# Designing a minibinder for a Nitrospira GIY-YIG nuclease family protein

The target is a GIY-YIG nuclease family protein from unclassified Nitrospira, possibly a single domain of it.

Target sequence: MKTQIEIVNITWEGPLSPDGVEKHTSSGVYQYYGDHHVYGSDVLLYIGQATNLAERISGHRFDKWCDRNIQIYFGPVEQDMLDRVEKLLICASAPARNGQHVKEPLDETLDESLLNLLILNWGAYRGLLPEVSGYWFTDHLYKL

Starting binder, 63 residues: MSLEEIAMRFMEDLVELVQNGGDEDEFDRLVKYYSELLKEDEEIRRRVERFVRMMKRIFRLFR

Computed backbone of the complex, before any changes:
Amino acid sequence: MKTQIEIVNITWEGPLSPDGVEKHTSSGVYQYYGDHHVYGSDVLLYIGQATNLAERISGHRFDKWCDRNIQIYFGPVEQDMLDRVEKLLICASAPARNGQHVKEPLDETLDESLLNLLILNWGAYRGLLPEVSGYWFTDHLYKL
Amino acid sequence: MSLEEIAMRFMEDLVELVQNGGDEDEFDRLVKYYSELLKEDEEIRRRVERFVRMMKRIFRLFR
Repeated sequence: MKTQIEIVNITWEGPLSPDGVEKHTSSGVYQYYGDHHVYGSDVLLYIGQATNLAERISGHRFDKWCDRNIQIYFGPVEQDMLDRVEKLLICASAPARNGQHVKEPLDETLDESLLNLLILNWGAYRGLLPEVSGYWFTDHLYKL
Repeated sequence: MSLEEIAMRFMEDLVELVQNGGDEDEFDRLVKYYSELLKEDEEIRRRVERFVRMMKRIFRLFR
């Protein structure tokens, strides 16, 4: 069965300084790393999206998590791709603090467009796979 | 243009060729051309080589 691959290149930036966060007013996805009391140091804690990173992170800075040494990385993504990119990254990476999409396989009835999505991660992508793809495409690219 | 940007363009072109049913000679020429441009950066080169191997397997499945 032939499928069309939709590619999203993400060039990750980080760790962001406070000034760096305030300057990121565009849309994208972000990663939080920090020390987790169960999983150890420098763990991928959270993946999220923002239409304006500075505004989103401002709310997050008052999150009640007990984790220490938080580092933030930002991946610019066009606004119309945010939901699909975030979902696929969370599914593939299983961040320690995400509540949605963690431990759930992709559901074809919810968003079939994720099956043909290919994310190419560049720059400071840290604990993400360099290529992240939906389950349908091939076992080699996604299911290892 | 940075080597990273060249690698991005290569990967996009390769996926497009595979999806559109290009022939193996076109595939090999595209790989040869970009591999020469990217050989100076070992990390990018290794990443691209791994991607080429994956895409070649997919390419042959579509044949």

Every structure and binding outcome here is a computer prediction, not a measurement.

## Around target W122 and N9

Design 1. Would E4->K + R47->V disrupt binding to the target? Binder E4, in helix 1, rests against target W122. Binder R47, in helix 3, lies against target W122 and P130, hydrogen-bonds to the backbone of N121 and P130, and forms a salt bridge with E131.

Result: Yes, predicted binding is severely disrupted, and the starting binder remains the incumbent. No reliable bound arrangement emerges. Valine lacks arginine's reach, charge and side-chain hydrogen bonds, a likely cause, though the charge reversal at position 4 may contribute.

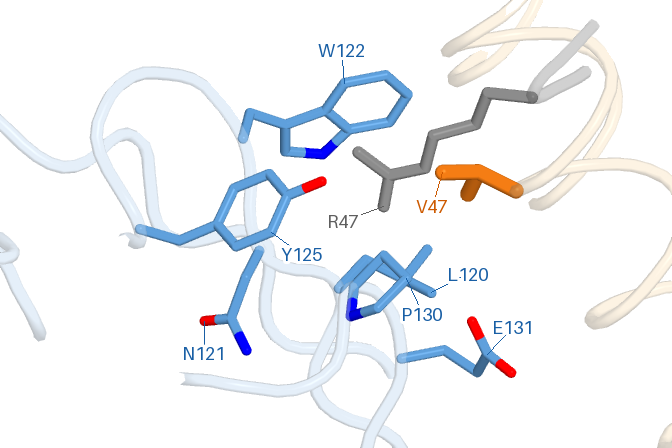
R47->V beside target N121, W122, P130 and E131, with the old side chain gray, the new one orange and target residues blue. Only one of the repeated predictions is pictured each time, with dashes for its possible hydrogen bonds; only those that persist from model to model count as bonds in the text.

Design 2. Is E4->Q + R47->N positive, negative or null for affinity? The binder again gives up E4's contact with target W122 and R47's links to N121, W122, P130 and E131, now for neutral amides.

Result: Strongly negative, by prediction, with no dependable placement on the target. Glutamine keeps glutamate's shape, so suspicion falls on asparagine, which is probably too short to span arginine's partners.

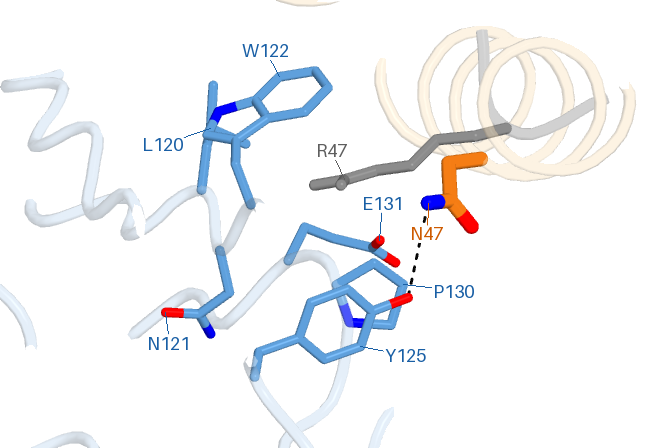
R47->N with target N121, W122, P130 and E131.

Design 3. Does E4->W + E12->W strengthen or weaken the complex? Both positions are in binder helix 1, where E4 touches target W122 and E12 lies against target I7 and hydrogen-bonds to N9.

Result: It weakens the modelled complex greatly, leaving its geometry uncertain. R47 is intact, so helix 1 evidently matters too. The bulky rings may crowd the target's strands, and tryptophan cannot accept a hydrogen bond as glutamate does.

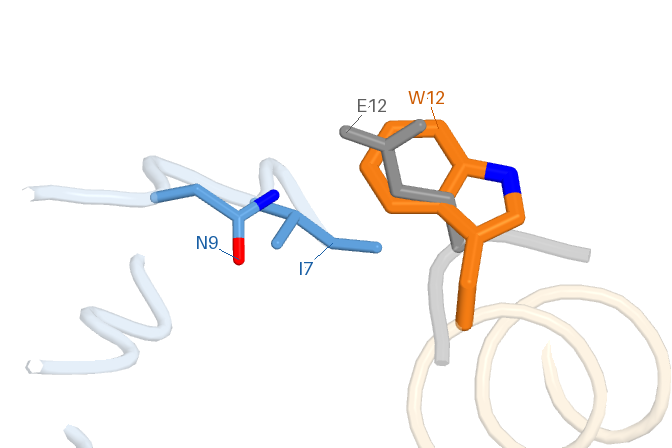
E12->W with target I7 and N9.

Design 4. Is it correct that E4->R + R47->N outperforms the incumbent? The binder gains an arginine where E4 meets target W122 and loses the one that bridges to target E131.

Result: Incorrect; it is predicted to underperform badly, with no credible docking. Arginine in helix 1 apparently cannot stand in for R47. Design 2 shares R47->N, but neither design tests it alone.

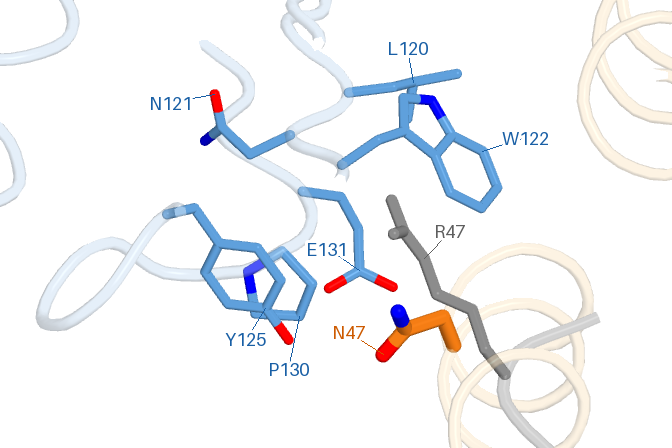
R47->N among target L120, N121, W122, Y125, P130 and E131.

## Helix 3 and the end of helix 1

Design 5. Does R50->V + I58->F sort as a stronger binder, a weaker binder or no change? In binder helix 3, R50 forms a salt bridge with target E131, and I58 nestles against target F137 and L141.

Result: A weaker binder, as computed. V50 makes no lasting contact, F58 meets target W136 instead, and binder M54 loses target L141. The missing charge pair or the shifted hydrophobic packing could each explain the decline.

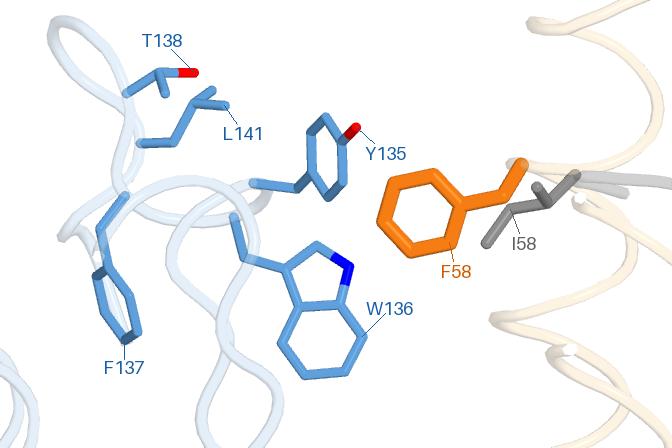
I58->F with target W136, F137 and L141.

Design 6. Does Q19->N + R57->P damage binding? Binder Q19, in helix 1, sits against target loop residues Q4 and I5 and hydrogen-bonds to the I5 backbone. Binder R57, in helix 3, only grazes target H140.

Result: It doesn't; predicted binding improves, and this design becomes the incumbent, carrying both swaps forward. N19 keeps glutamine's contacts, while P57 has no persistent partner. The contacts don't explain the gain. The shorter amide may hold the loop with less flexibility, or proline, usually a helix breaker, may reshape helix 3.

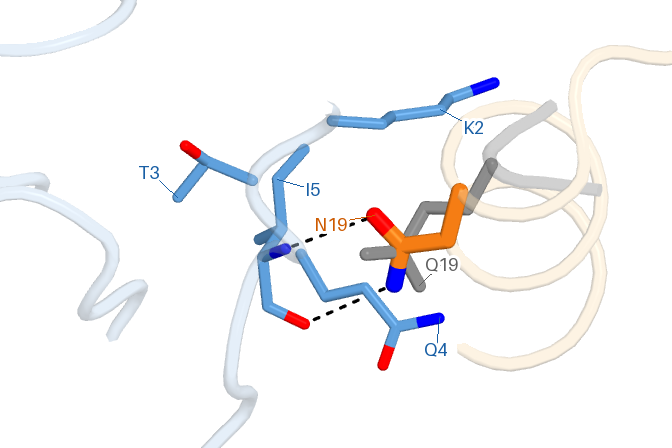
Q19->N with target K2, T3, Q4 and I5.

Design 7. Would N19->Q + R47->F disrupt binding? Binder N19 holds target Q4 and I5, and R47 still ties together target N121, W122, P130 and E131.

Result: Yes, modelled binding falls sharply, and the binder finds no convincing position. Glutamine at 19 is compatible with the starting complex, so phenylalanine is the likelier cause. Its ring offers a packing surface but none of arginine's polar bonds.

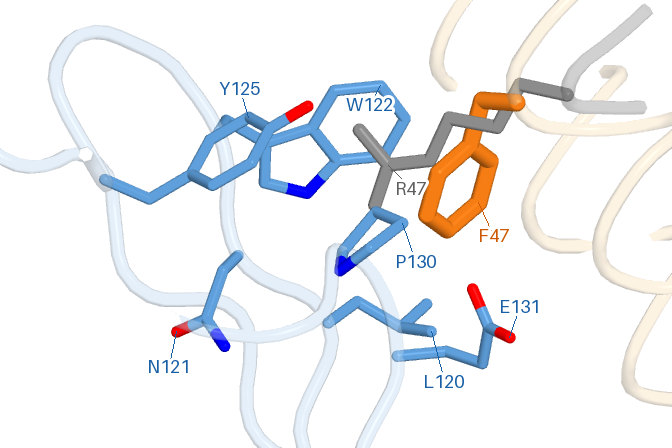
R47->F with target N121, W122, P130 and E131.

## Hydrophobic packing along the target's strands

Design 8. How does V15->L + V18->M rate for affinity: positive, negative or null? In binder helix 1, V15 fits against target I5 and I7, while V18 just brushes I5.

Result: Most likely very negative, according to the prediction. L15 keeps I5 and I7 and also reaches target L118, while M18 remains marginal. The contacts give no clear reason for the loss. Larger side chains may disturb how the helix seats, and extra contact need not mean a better fit.

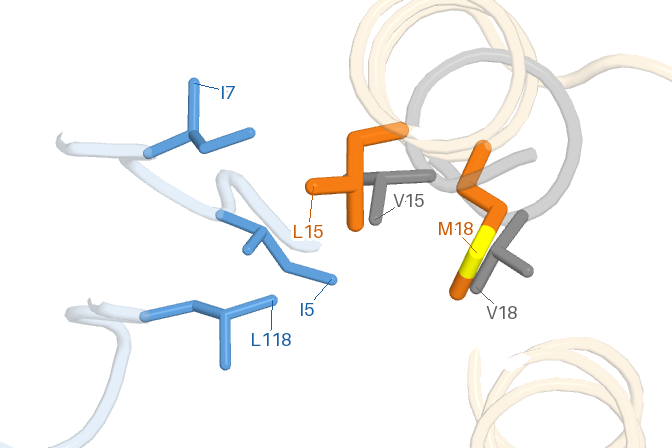
V15->L + V18->M with target I5, I7 and L118.

Design 9. Is the complex strengthened or weakened by M8->L + F51->D? Binder M8, in helix 1, lies across target N9 and W122. Binder F51, in helix 3, presses on target L118 and E131.

Result: It is predicted to be much weaker, with no trustworthy bound structure. Aspartate would put a negative charge beside both a leucine and a glutamate, plausibly the main penalty. Branched leucine may also fit less well than flexible methionine.

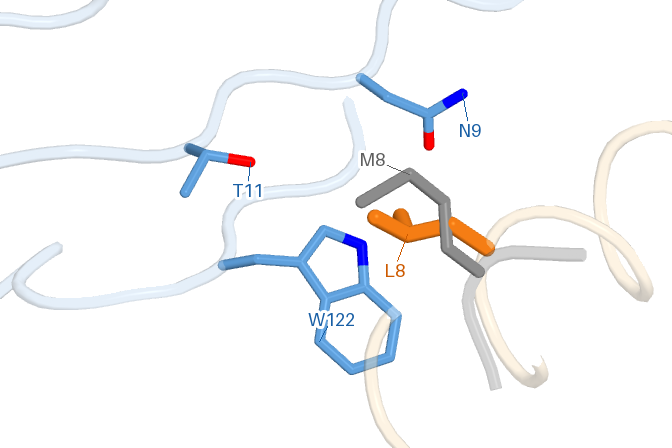
M8->L with target N9, T11 and W122.

Design 10. Is it correct to say that R47->Q + F62->Y outperforms the incumbent? Binder R47 engages target N121, W122, P130 and E131. Binder F62, near the end of helix 3, contacts target T3, I5 and W136.

Result: Incorrect; its computed binding is far poorer. Q47 keeps the packing and the N121 backbone bond but loses the P130 backbone bond and the salt bridge. Y62 only skims T3. Binder R50, F51 and M54 pick up target P130, L120 and L118, respectively, without making up the deficit. As with the other replacements at 47, arginine's charge and bonding pattern seem to be missed, though tyrosine may share the blame.

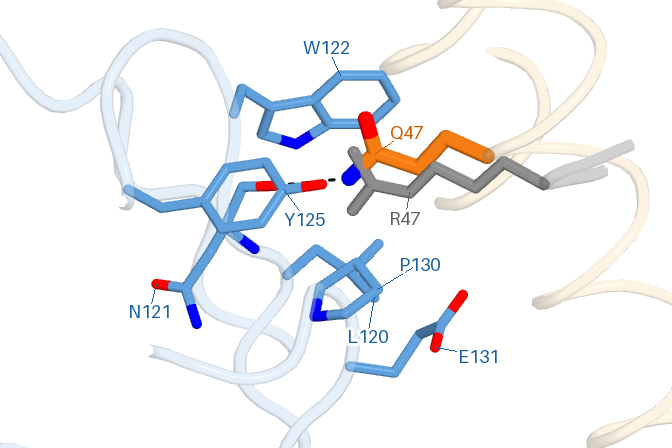
R47->Q with target N121, W122, P130 and E131.

Design 11. Which bin takes A7->I + M11->F: stronger binder, weaker binder or no change? In binder helix 1, A7 sits against target W122, and M11 against target L120 and W122.

Result: A much weaker binder is predicted, with no settled placement. Both swaps add bulk against the same tryptophan, which suggests this patch has little spare room.

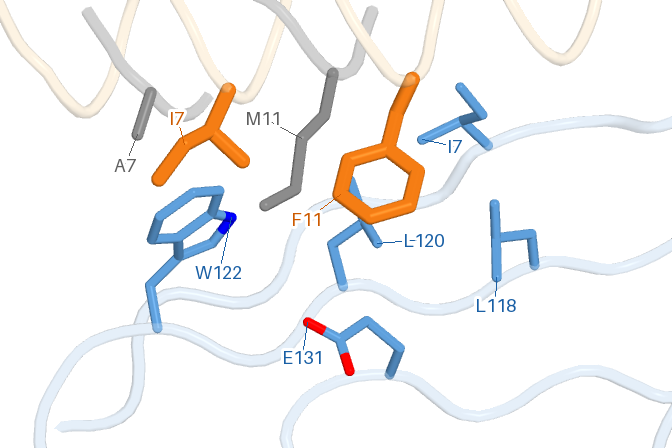
A7->I + M11->F with target I7, L118, L120, W122 and E131.

## The target's N-terminal loop and neighbouring strands

Design 12. Does M54->G + F62->L damage binding? In the incumbent's helix 3, M54 leans on target E131, and F62 on target T3, I5 and W136.

Result: It doesn't; modelled binding improves, and both swaps pass into the new incumbent. G54 has no stable contact and L62 keeps only T3, but binder N19 gains a backbone hydrogen bond to target Q4. Trimming helix 3 may let helix 1 settle against the loop, though neither swap can be credited alone.

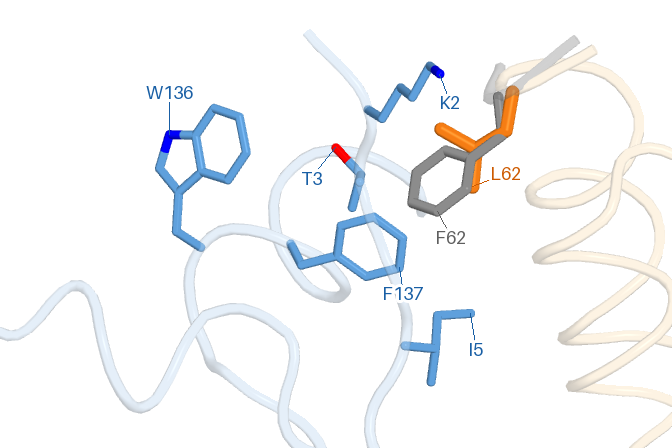
F62->L with target T3, I5, W136 and F137.

Design 13. Would M8->F + N19->S disrupt binding? Binder M8 covers target N9 and W122, while N19 both touches and hydrogen-bonds to target Q4 and I5.

Result: Yes, severely in the prediction, which yields no reliable complex. A rigid ring may not fit where methionine bends, and serine may be too short to reach the I5 backbone.

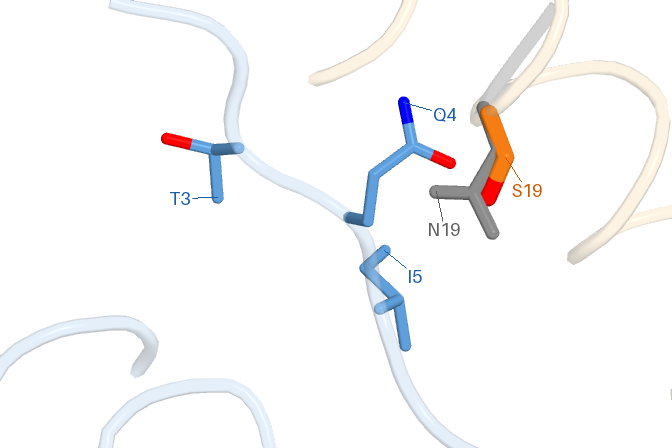
N19->S, overlaid on the incumbent's pose, with target T3, Q4 and I5.

Design 14. Is the effect of A7->L + E49->M on affinity positive, negative or null? Binder A7 abuts target W122, whereas E49, in helix 3, has no regular contact with the target.

Result: Strongly negative, as modelled, and the binding mode is unresolved. Together with design 11, this suggests that position 7 needs to stay small, although an indirect effect of M49 remains possible.

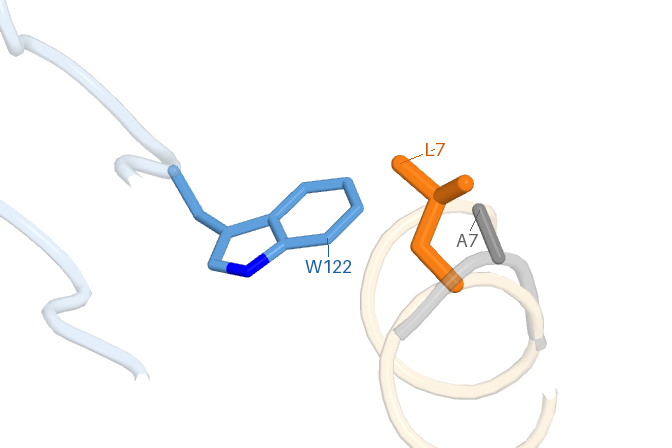
A7->L, overlaid on the incumbent's pose, with target W122.

Design 15. Does E12->R + R50->E strengthen or weaken the complex? Binder E12 meets target I7 and hydrogen-bonds to N9, and binder R50 pairs with target E131.

Result: It weakens the predicted complex greatly. R12 hardly reaches I7 and N9, E50 holds no contact, and binder E4 loses a hydrogen bond it makes to the target G123 backbone in the incumbent. The binder's net charge is unchanged, so placement seems to be what counts: arginine cannot replace glutamate as an acceptor, and E50 probably repels E131.

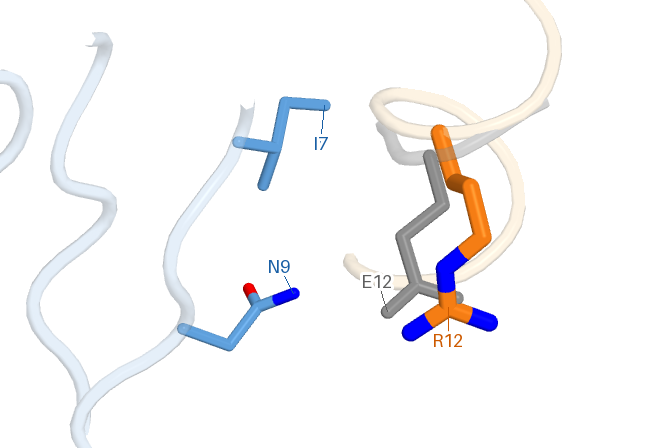
E12->R with target I7 and N9.

Design 16. Is it correct that M8->K + G54->M outperforms the incumbent? Binder M8 spans target N9 and W122, and G54 makes no consistent contact.

Result: Incorrect; it is predicted to underperform. K8 keeps W122 but loses N9, M54 meets target W136, and binder E4 loses its bond to the target G123 backbone. Lysine's flexible stem may mimic methionine only in part, and restoring M54 may undo some of design 12's gain.

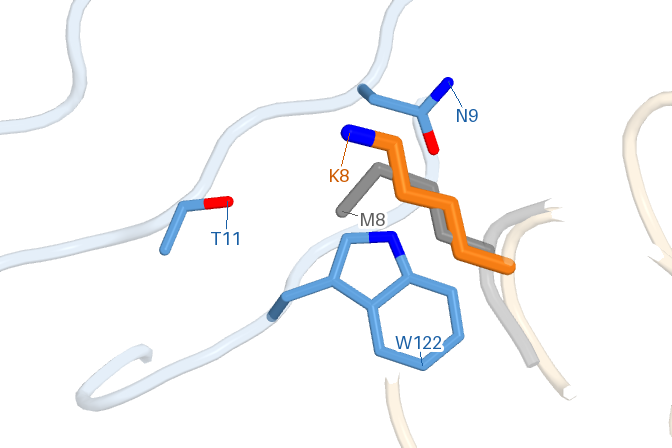
M8->K with target N9, T11 and W122.

## What this target wants from a binder

The best binder overall is design 12, which carries Q19->N + M54->G + R57->P + F62->L. It has a confidently modelled interface and is predicted to bind better than the starting binder.

Final sequence: MSLEEIAMRFMEDLVELVNNGGDEDEFDRLVKYYSELLKEDEEIRRRVERFVRGMKPIFRLLR

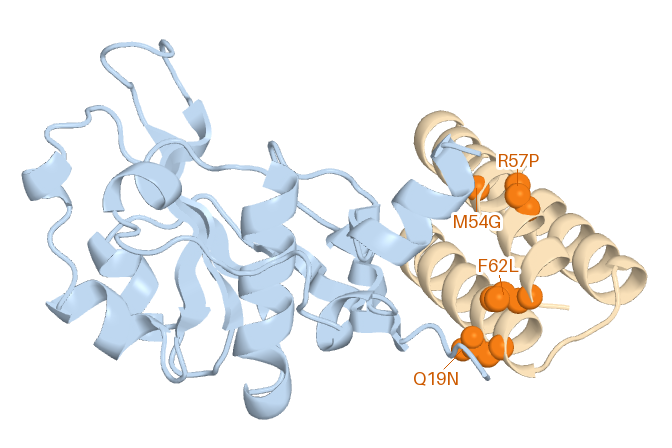
The whole final complex, with the target pale blue, the binder pale orange and the side chains that differ from the start as orange spheres.

Every design changes a pair of residues, so preferences at single positions are inferences. In binder helix 1, the predictions favor a close fit to the target's strands: small A7 and flexible M8 and M11 around target W122, and compact V15 against target I5 and I7. Polar residues flank this patch, with E4 bonding to the target G123 backbone, E12 to target N9, and the N19 amide to the target I5 backbone.

In binder helix 3, they favor arginine at 47, which combines packing, backbone hydrogen bonds and a salt bridge to target E131. They also favor a positive charge at 50 for that same glutamate, hydrophobic F51 against target L118, and I58 against target F137. Smaller residues at 54 and 62 and proline at 57 accompany the predicted gains, though the contacts leave their roles unclear.

The predictions argue against replacing R47, adding bulk to the contact face of helix 1, reversing the charge at binder position 12, and placing acidic side chains near target E131.